The target is the dihydrolipoamide acyltransferase component of a pyruvate/2-oxoglutarate dehydrogenase complex from Pseudomonadota.

Target sequence, possibly a single domain: MATEVKVPQDLWQDDGMEAVITNWLASDGATVRKGALIAEIMVEKSQFEVTAPADGVLTITKQANDIVRKGDVIGTIA

Starting minibinder: DRAREIIEEAREDYEKAEDKSLFKLKNLILGELLRFGISRRVYREVARRAEEFIEENPEATPETVEELLEQVYEILENN

Predicted complex (target, then binder):
């Protein structure tokens, strides 16, 4: 089963606020461990970390510099 | 005007940032574009140009910082 990698939902209030994926720290197709830092996003002037929610192989579905919103799926781990 | 305000906000953000890389400056610029409601087409053009600039000029110096800001300003002024 694949686990969805999402933009964190509990770090800011405004659901409509747009964010930028500023960096992918793991490559598409890489094996990642649960808890590993795999992406960074920026909302307003604040940086937020995205960690792997599970062990497995990462598939990236949204790229660096893409605009995203709270709860968007940006990748999967299987 | 809007283009100058965007550039000045990004410059101020950069001056306050601990990370002084051009990569950080690019991210701050893109964030300001979102805040000002810049179209996605212009946003993508700025992102593409900034990444090309950084590949060609990887070191952050006063000169490369100002050059990147000027190139972004020109894109915004023309759109």
């Amino acid at each position: 089963m694949a686990t969805e990698v999402k933009v964190p939902q509990d770090l800011w209030q405004d659901d409509g606020m747009e964010a930028v994926i500023t960096n992918w720290l793991a490559s598409d197709g890489a094996t990642v461990r649960k808890g590993a830092l795999i992406a960074e996003i920026m909302v307003e002037k604040s940086q937020f970390e995205v960690t792997a929610p599970a062990d497995g192989v990462l598939t990236i579905t949204k790229q660096a510099n893409d605009i995203v919103r709270k709860g968007d799926v940006i990748g999967t781990i299987a | 005007d809007r283009a100058r305000e965007i550039i000045e906000e990004a410059r101020e953000d950069y001056e306050k940032a601990e990370d002084k890389s051009l990569f950080k400056l690019k991210n701050l610029i893109l964030g300001e574009l979102l805040r000002f409601g810049i179209s996605r087409r212009v946003y993508r053009e700025v992102a593409r140009r900034a990444e090309e600039f950084i590949e060609e000029n990887p070191e952050a110096t006063p000169e490369t910082v100002e050059e990147l800001l000027e190139q972004v300003y020109e894109i915004l002024e023309n759109n």

Every structure and binding effect described here is computed, and none is measured.

## Mutant 1

D13M/Y43F in the binder: keep or toss, binding-wise?

Toss; predicted binding worsens, and the starting design remains the current lead. M13 still touches the target's K45 but cannot form aspartate's salt bridge. F43 rests against target V20 and I67, yet lacks the hydroxyl that hydrogen-bonds to the backbone of target N65. Either lost polar contact could explain the decline.

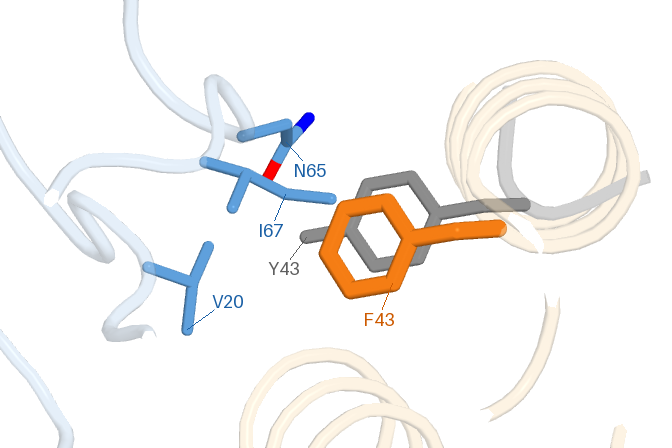
Y43F beside target V20, N65 and I67, with the old side chain gray, the new one orange and target residues blue. Dashes in these pictures mark polar contacts in a single prediction; the text counts only contacts that most of the models share.

## Mutant 2

How would you characterise the impact of L28I/L30A on the bound state?

The modelled bound state is strongly destabilised, and the binder cannot be placed reliably. In the current lead, L30 lies against target N65, while L28 only grazes target M42. Shrinking L30 to alanine plausibly leaves a gap under helix 2, though L28I may contribute.

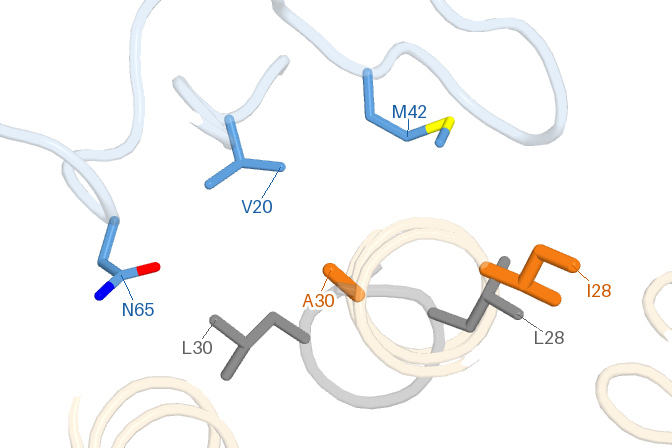
L28I/L30A with target V20, M42 and N65.

## Mutant 3

I would appreciate your view: is D13E/E51W expected to make the binder stick better?

No, predicted binding is far worse, with no dependable structure for the complex. The current lead's D13 forms a salt bridge with target K45, and its E51 hydrogen-bonds to target N65. Glutamate preserves the charge at 13, so the bulky tryptophan is the likelier culprit, although the two are not tested separately.

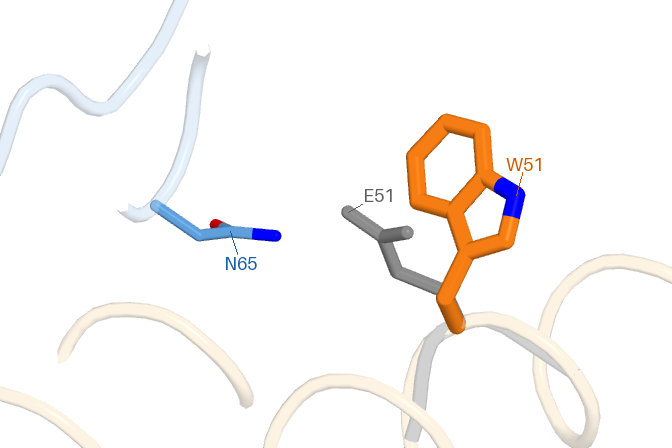
E51W near target N65, overlaid on the current lead's pose.

## Mutant 4

D1S/G31V: keep or toss?

Keep; predicted binding improves greatly, and this mutant becomes the current lead. Binder G31 hardly reaches target M42, whereas V31 nestles against target M42 and E44. Valine probably fills space that glycine leaves empty, and may also steady helix 2. Position 1 has no lasting target contact before or after, so G31V is the more plausible cause, though it is not isolated.

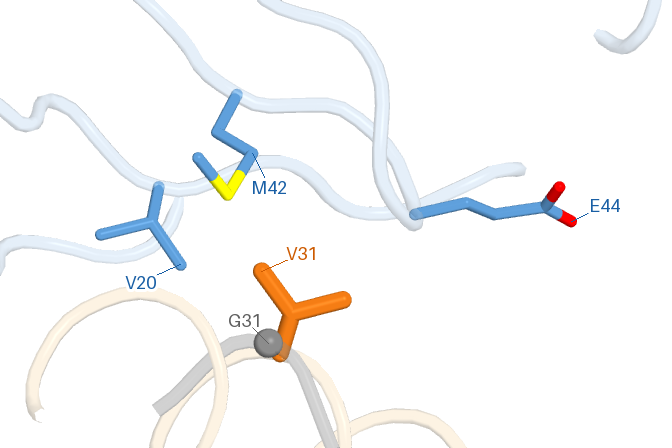
G31V with target V20, M42 and E44.

## Mutant 5

What does L30I/A47Y do to the bound state?

It is predicted to destabilise it severely, leaving the binder's placement uncertain. In the current lead, L30 touches target V20 and N65, and A47 on helix 3 also meets that asparagine. Isoleucine branches closer to the backbone and tyrosine is much larger than alanine, so either could spoil a close fit.

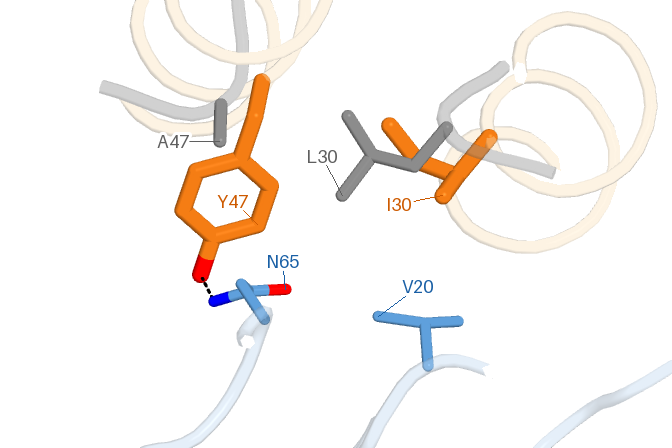
L30I/A47Y with target V20 and N65.

## Mutant 6

Should I expect K26R/E51D to make the binder stick better?

No, computed binding is much worse. Both new side chains still hydrogen-bond to target N65, and R26 adds a bond to the backbone of target T22. However, binder L30 loses its contact with target N65. The larger arginine may shift helix 2, gaining a hydrogen bond at the expense of packing.

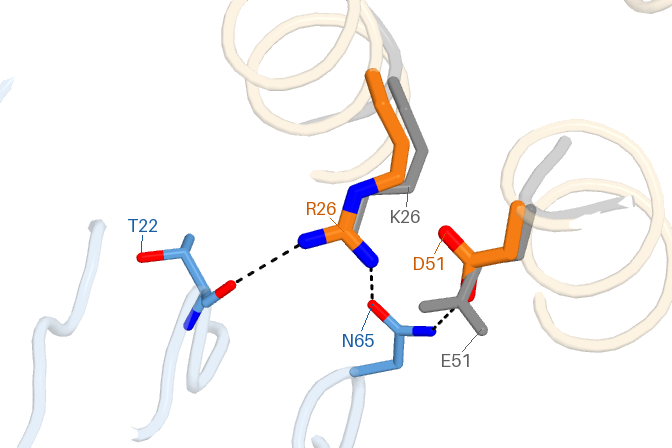
K26R/E51D with target T22 and N65.

## Mutant 7

V31K: keep or toss, binding-wise?

Toss; predicted binding worsens sharply, and no trustworthy bound arrangement emerges. Binder V31 sits against target M42 and E44. Lysine could in principle pair with that glutamate, but the site seems to suit a compact nonpolar group better than a long, charged one.

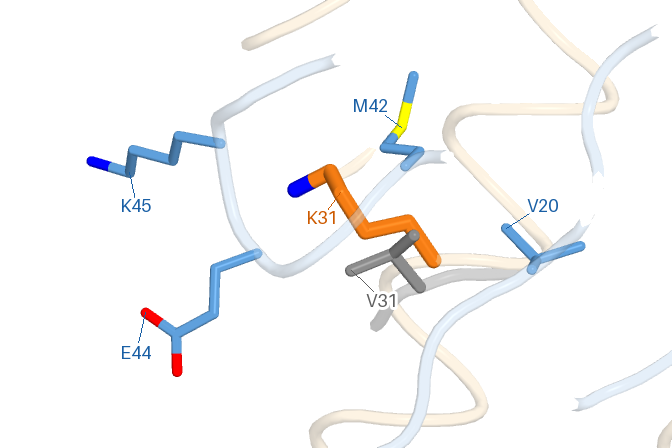
V31K with target V20, M42, E44 and K45.

## Mutant 8

How would you characterise the effect of D13V/K24D on the bound state?

The computed bound state is destabilised. The binder gives up both the salt bridge from D13 to target K45 and the packing of K24 against target M42, and neither replacement keeps a steady contact. Valine has no charge to offer, while aspartate is probably too short and polar to cover methionine.

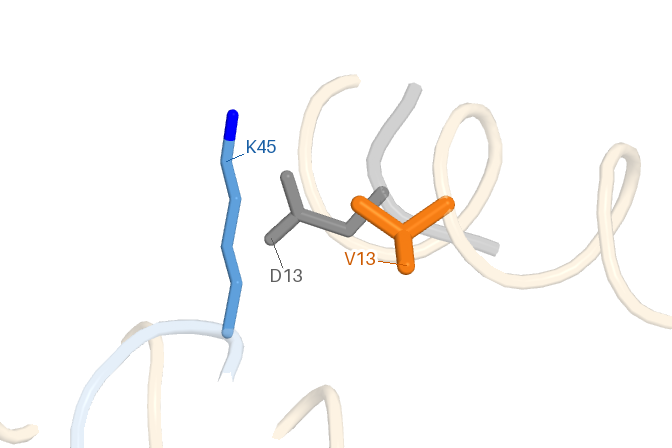
D13V with target K45.

## Mutant 9

In your view, does K26Q/L30F improve the binder's predicted grip?

No, it is predicted to weaken it greatly, and the complex cannot be modelled with confidence. Binder K26 hydrogen-bonds to target N65, and binder L30 fits against target V20 and N65. Glutamine may not reach as lysine does, and a rigid aromatic ring may not fit the leucine's space.

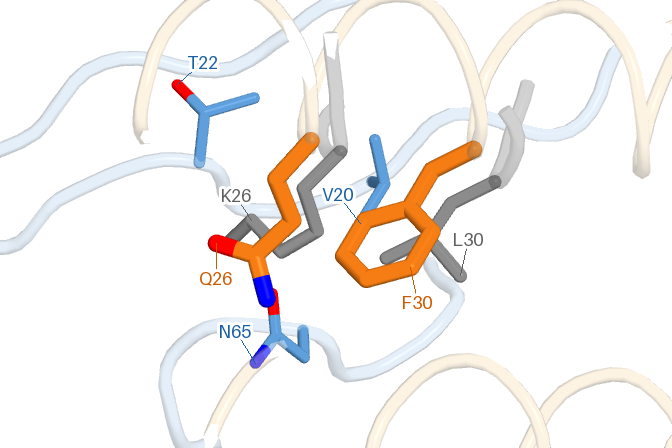
K26Q/L30F with target V20, T22 and N65.

## Mutant 10

Is K24M one to keep or toss?

Keep; predicted binding improves, and K24M joins the current lead. Binder residue 24 leans on target M42 both before and after. Methionine presumably offers similar reach and flexibility without holding a charge beside a nonpolar partner.

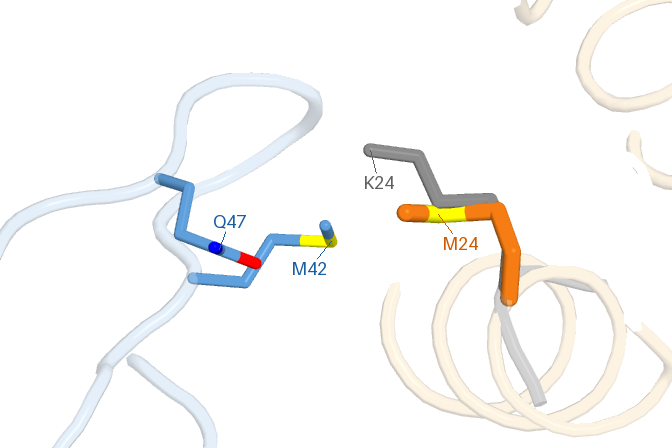
K24M with target M42 and Q47.

## Mutant 11

What impact does E70Q have on the bound state?

The modelled bound state is essentially unaltered, so the current lead keeps E70. This position on helix 4 makes no persistent target contact as either glutamate or glutamine, which probably explains why its charge matters little.

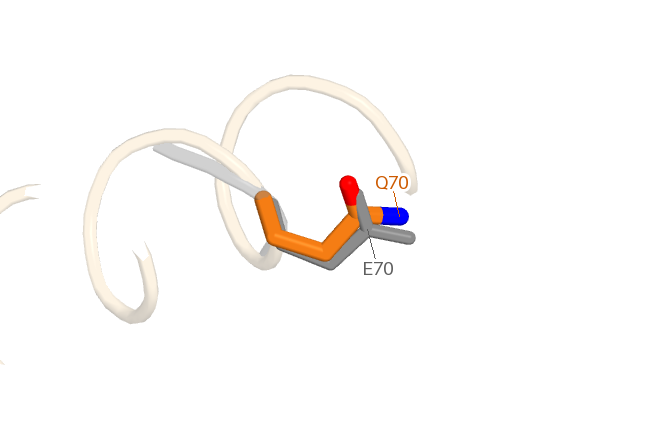
E70Q, with no target residue near enough to draw.

## Mutant 12

Would you expect V31R to help the binder stick?

No, predicted binding is far worse, and how the binder would sit is unclear. In the current lead, V31 is tucked against target V20, M42 and E44. Arginine fares like lysine, reinforcing the inference that a nearby glutamate cannot compensate for crowding a long, charged side chain into this patch.

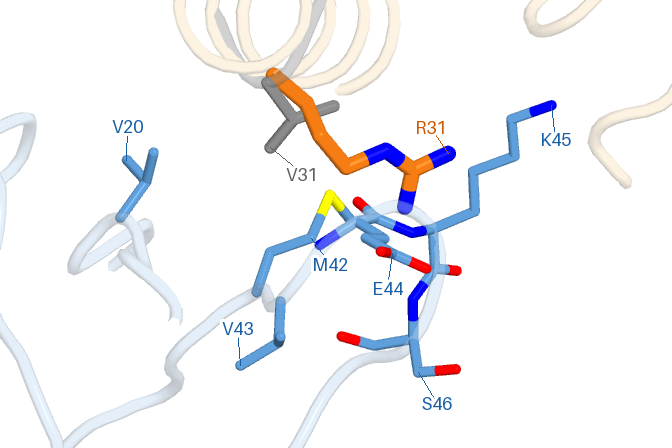
V31R overlaid on the current lead's pose, near target residues including V20, M42 and E44.

## Mutant 13

L28P: keep or toss?

Toss; computed binding falls steeply, with no reliable bound structure. Binder L28 only brushes target M42, so that contact hardly explains the result. Proline lacks the backbone hydrogen-bond donor that a helix needs, and probably distorts helix 2, which carries much of the interface.

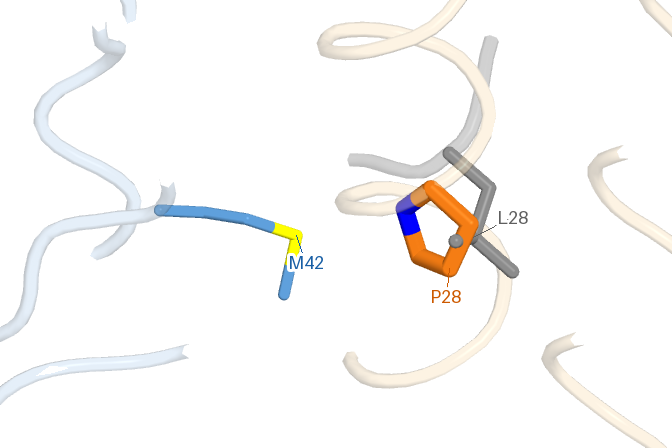
L28P with target M42.

## Mutant 14

How does the bound state respond to F23Q/Y43S?

It is heavily destabilised in the prediction, and the new contacts cannot be trusted. The current lead's F23 rests on target N23, while its Y43 covers target I67 and hydrogen-bonds to the backbone of target N65. Smaller polar replacements likely sacrifice that aromatic packing, though their individual costs are unknown.

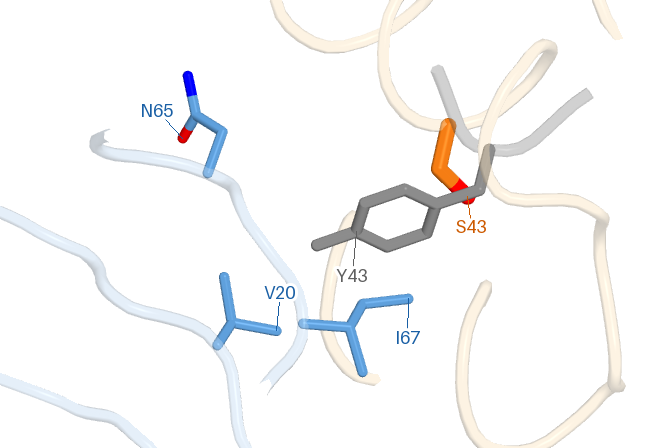
Y43S with target V20, N65 and I67.

## Mutant 15

I would value your opinion: is E32D predicted to make the binder stick better?

No, predicted binding stays roughly where it was, and the mutation is not carried forward. E32 on the binder's helix 2 has only a glancing contact with target K45, which the shorter aspartate does not maintain. That contact apparently contributes little.

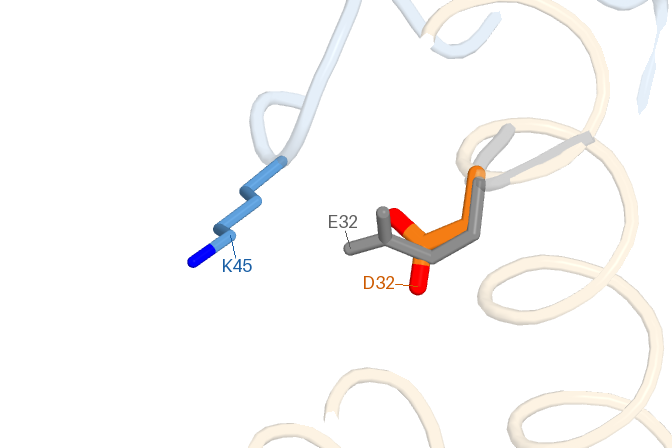
E32D with target K45.

## Mutant 16

E15L/E51D: keep or toss, binding-wise?

Keep; modelled binding improves, and both mutations enter the current lead. The contacts do not explain why: position 15 on helix 1 has no steady target partner either way, and D51 hydrogen-bonds to target N65 as E51 does. Since E51D is tolerated here, the decline with K26R/E51D more likely reflects the arginine or that particular combination.

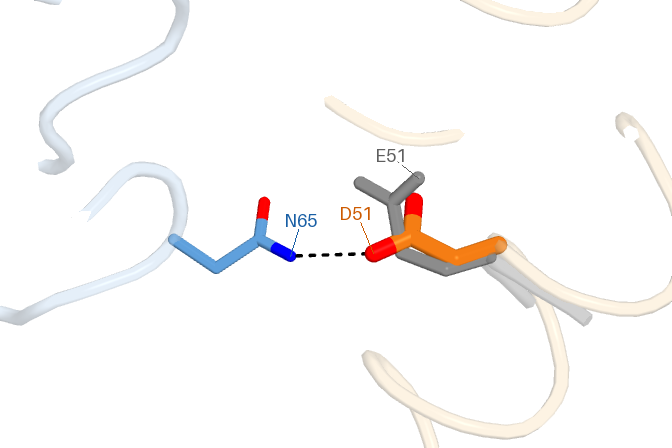
E51D with target N65.

## Mutant 17

How would you describe the impact of L34F/Y43L on the bound state?

The predicted bound state is greatly destabilised, with no convincing placement of the binder. Binder L34 and Y43 both contact target I67, and the leucine also meets target E18. Phenylalanine may crowd this area, while leucine at 43 cannot reproduce tyrosine's hydrogen bond to the backbone of target N65.

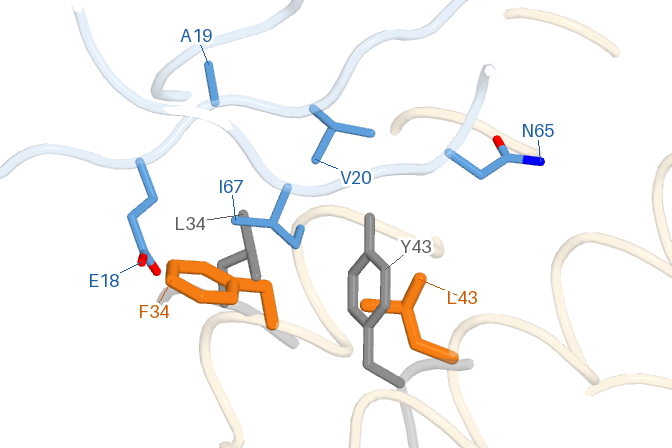
L34F/Y43L with target E18, A19, V20, N65 and I67.

## Mutant 18

Is N27S expected to make the binder hold on better?

No, it makes predicted binding worse, so the current lead keeps N27. Both side chains reach from helix 2 to target T22 and M42, so no lost partner accounts for the difference. The smaller serine may simply fill the space less completely.

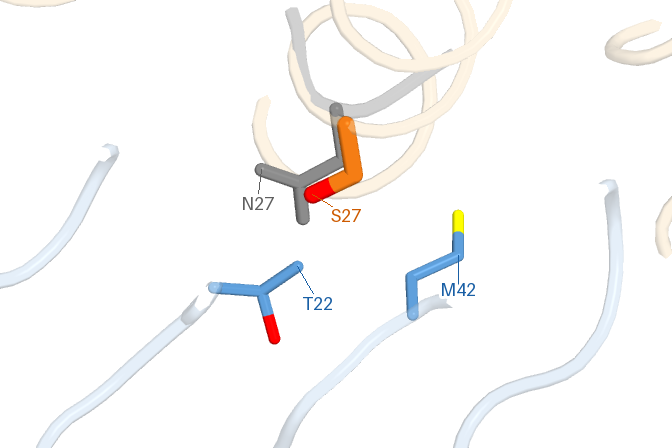
N27S with target T22 and M42.

## The resulting design

The best design overall is mutant 16, which carries D1S/E15L/K24M/G31V/E51D. It has a confidently modelled interface and is predicted to bind far better than the starting design.

Final sequence: SRAREIIEEAREDYLKAEDKSLFMLKNLILVELLRFGISRRVYREVARRADEFIEENPEATPETVEELLEQVYEILENN

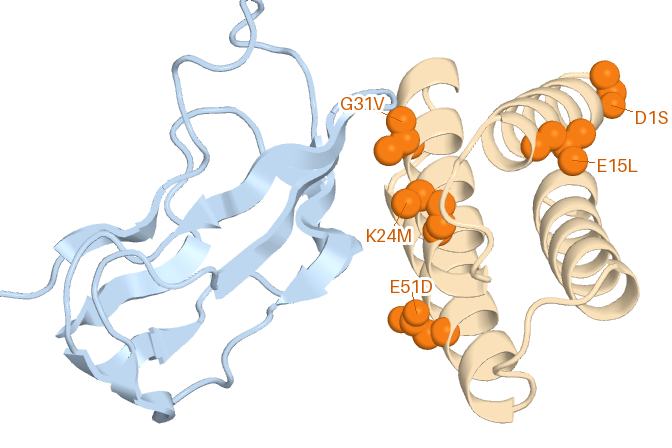
The final complex, with the target pale blue, the binder pale orange and the side chains that differ from the start as orange spheres.

## What does this target want from a binder?

The predictions favor close, largely nonpolar packing from helix 2. Around target M42, they prefer methionine at binder position 24, a compact valine at 31, and asparagine over serine at 27. They also favor retaining binder L30 against target V20 and N65, binder L34 and Y43 against target I67, and binder F23 against target N23, although this evidence comes from paired mutations.

Polar contacts complete the modelled interface. Target N65 hydrogen-bonds with the binder's K26, its Y43 hydroxyl and an acidic side chain at 51, with the binder's small A47 alongside. Binder D13 forms a salt bridge with target K45, as does the untested binder R40 with target E18.

The predictions disfavor long, positively charged side chains at 31 and proline within helix 2. Less directly, they argue against reshaping L30, adding bulk around target N65, or losing the Y43 hydroxyl and the D13 charge.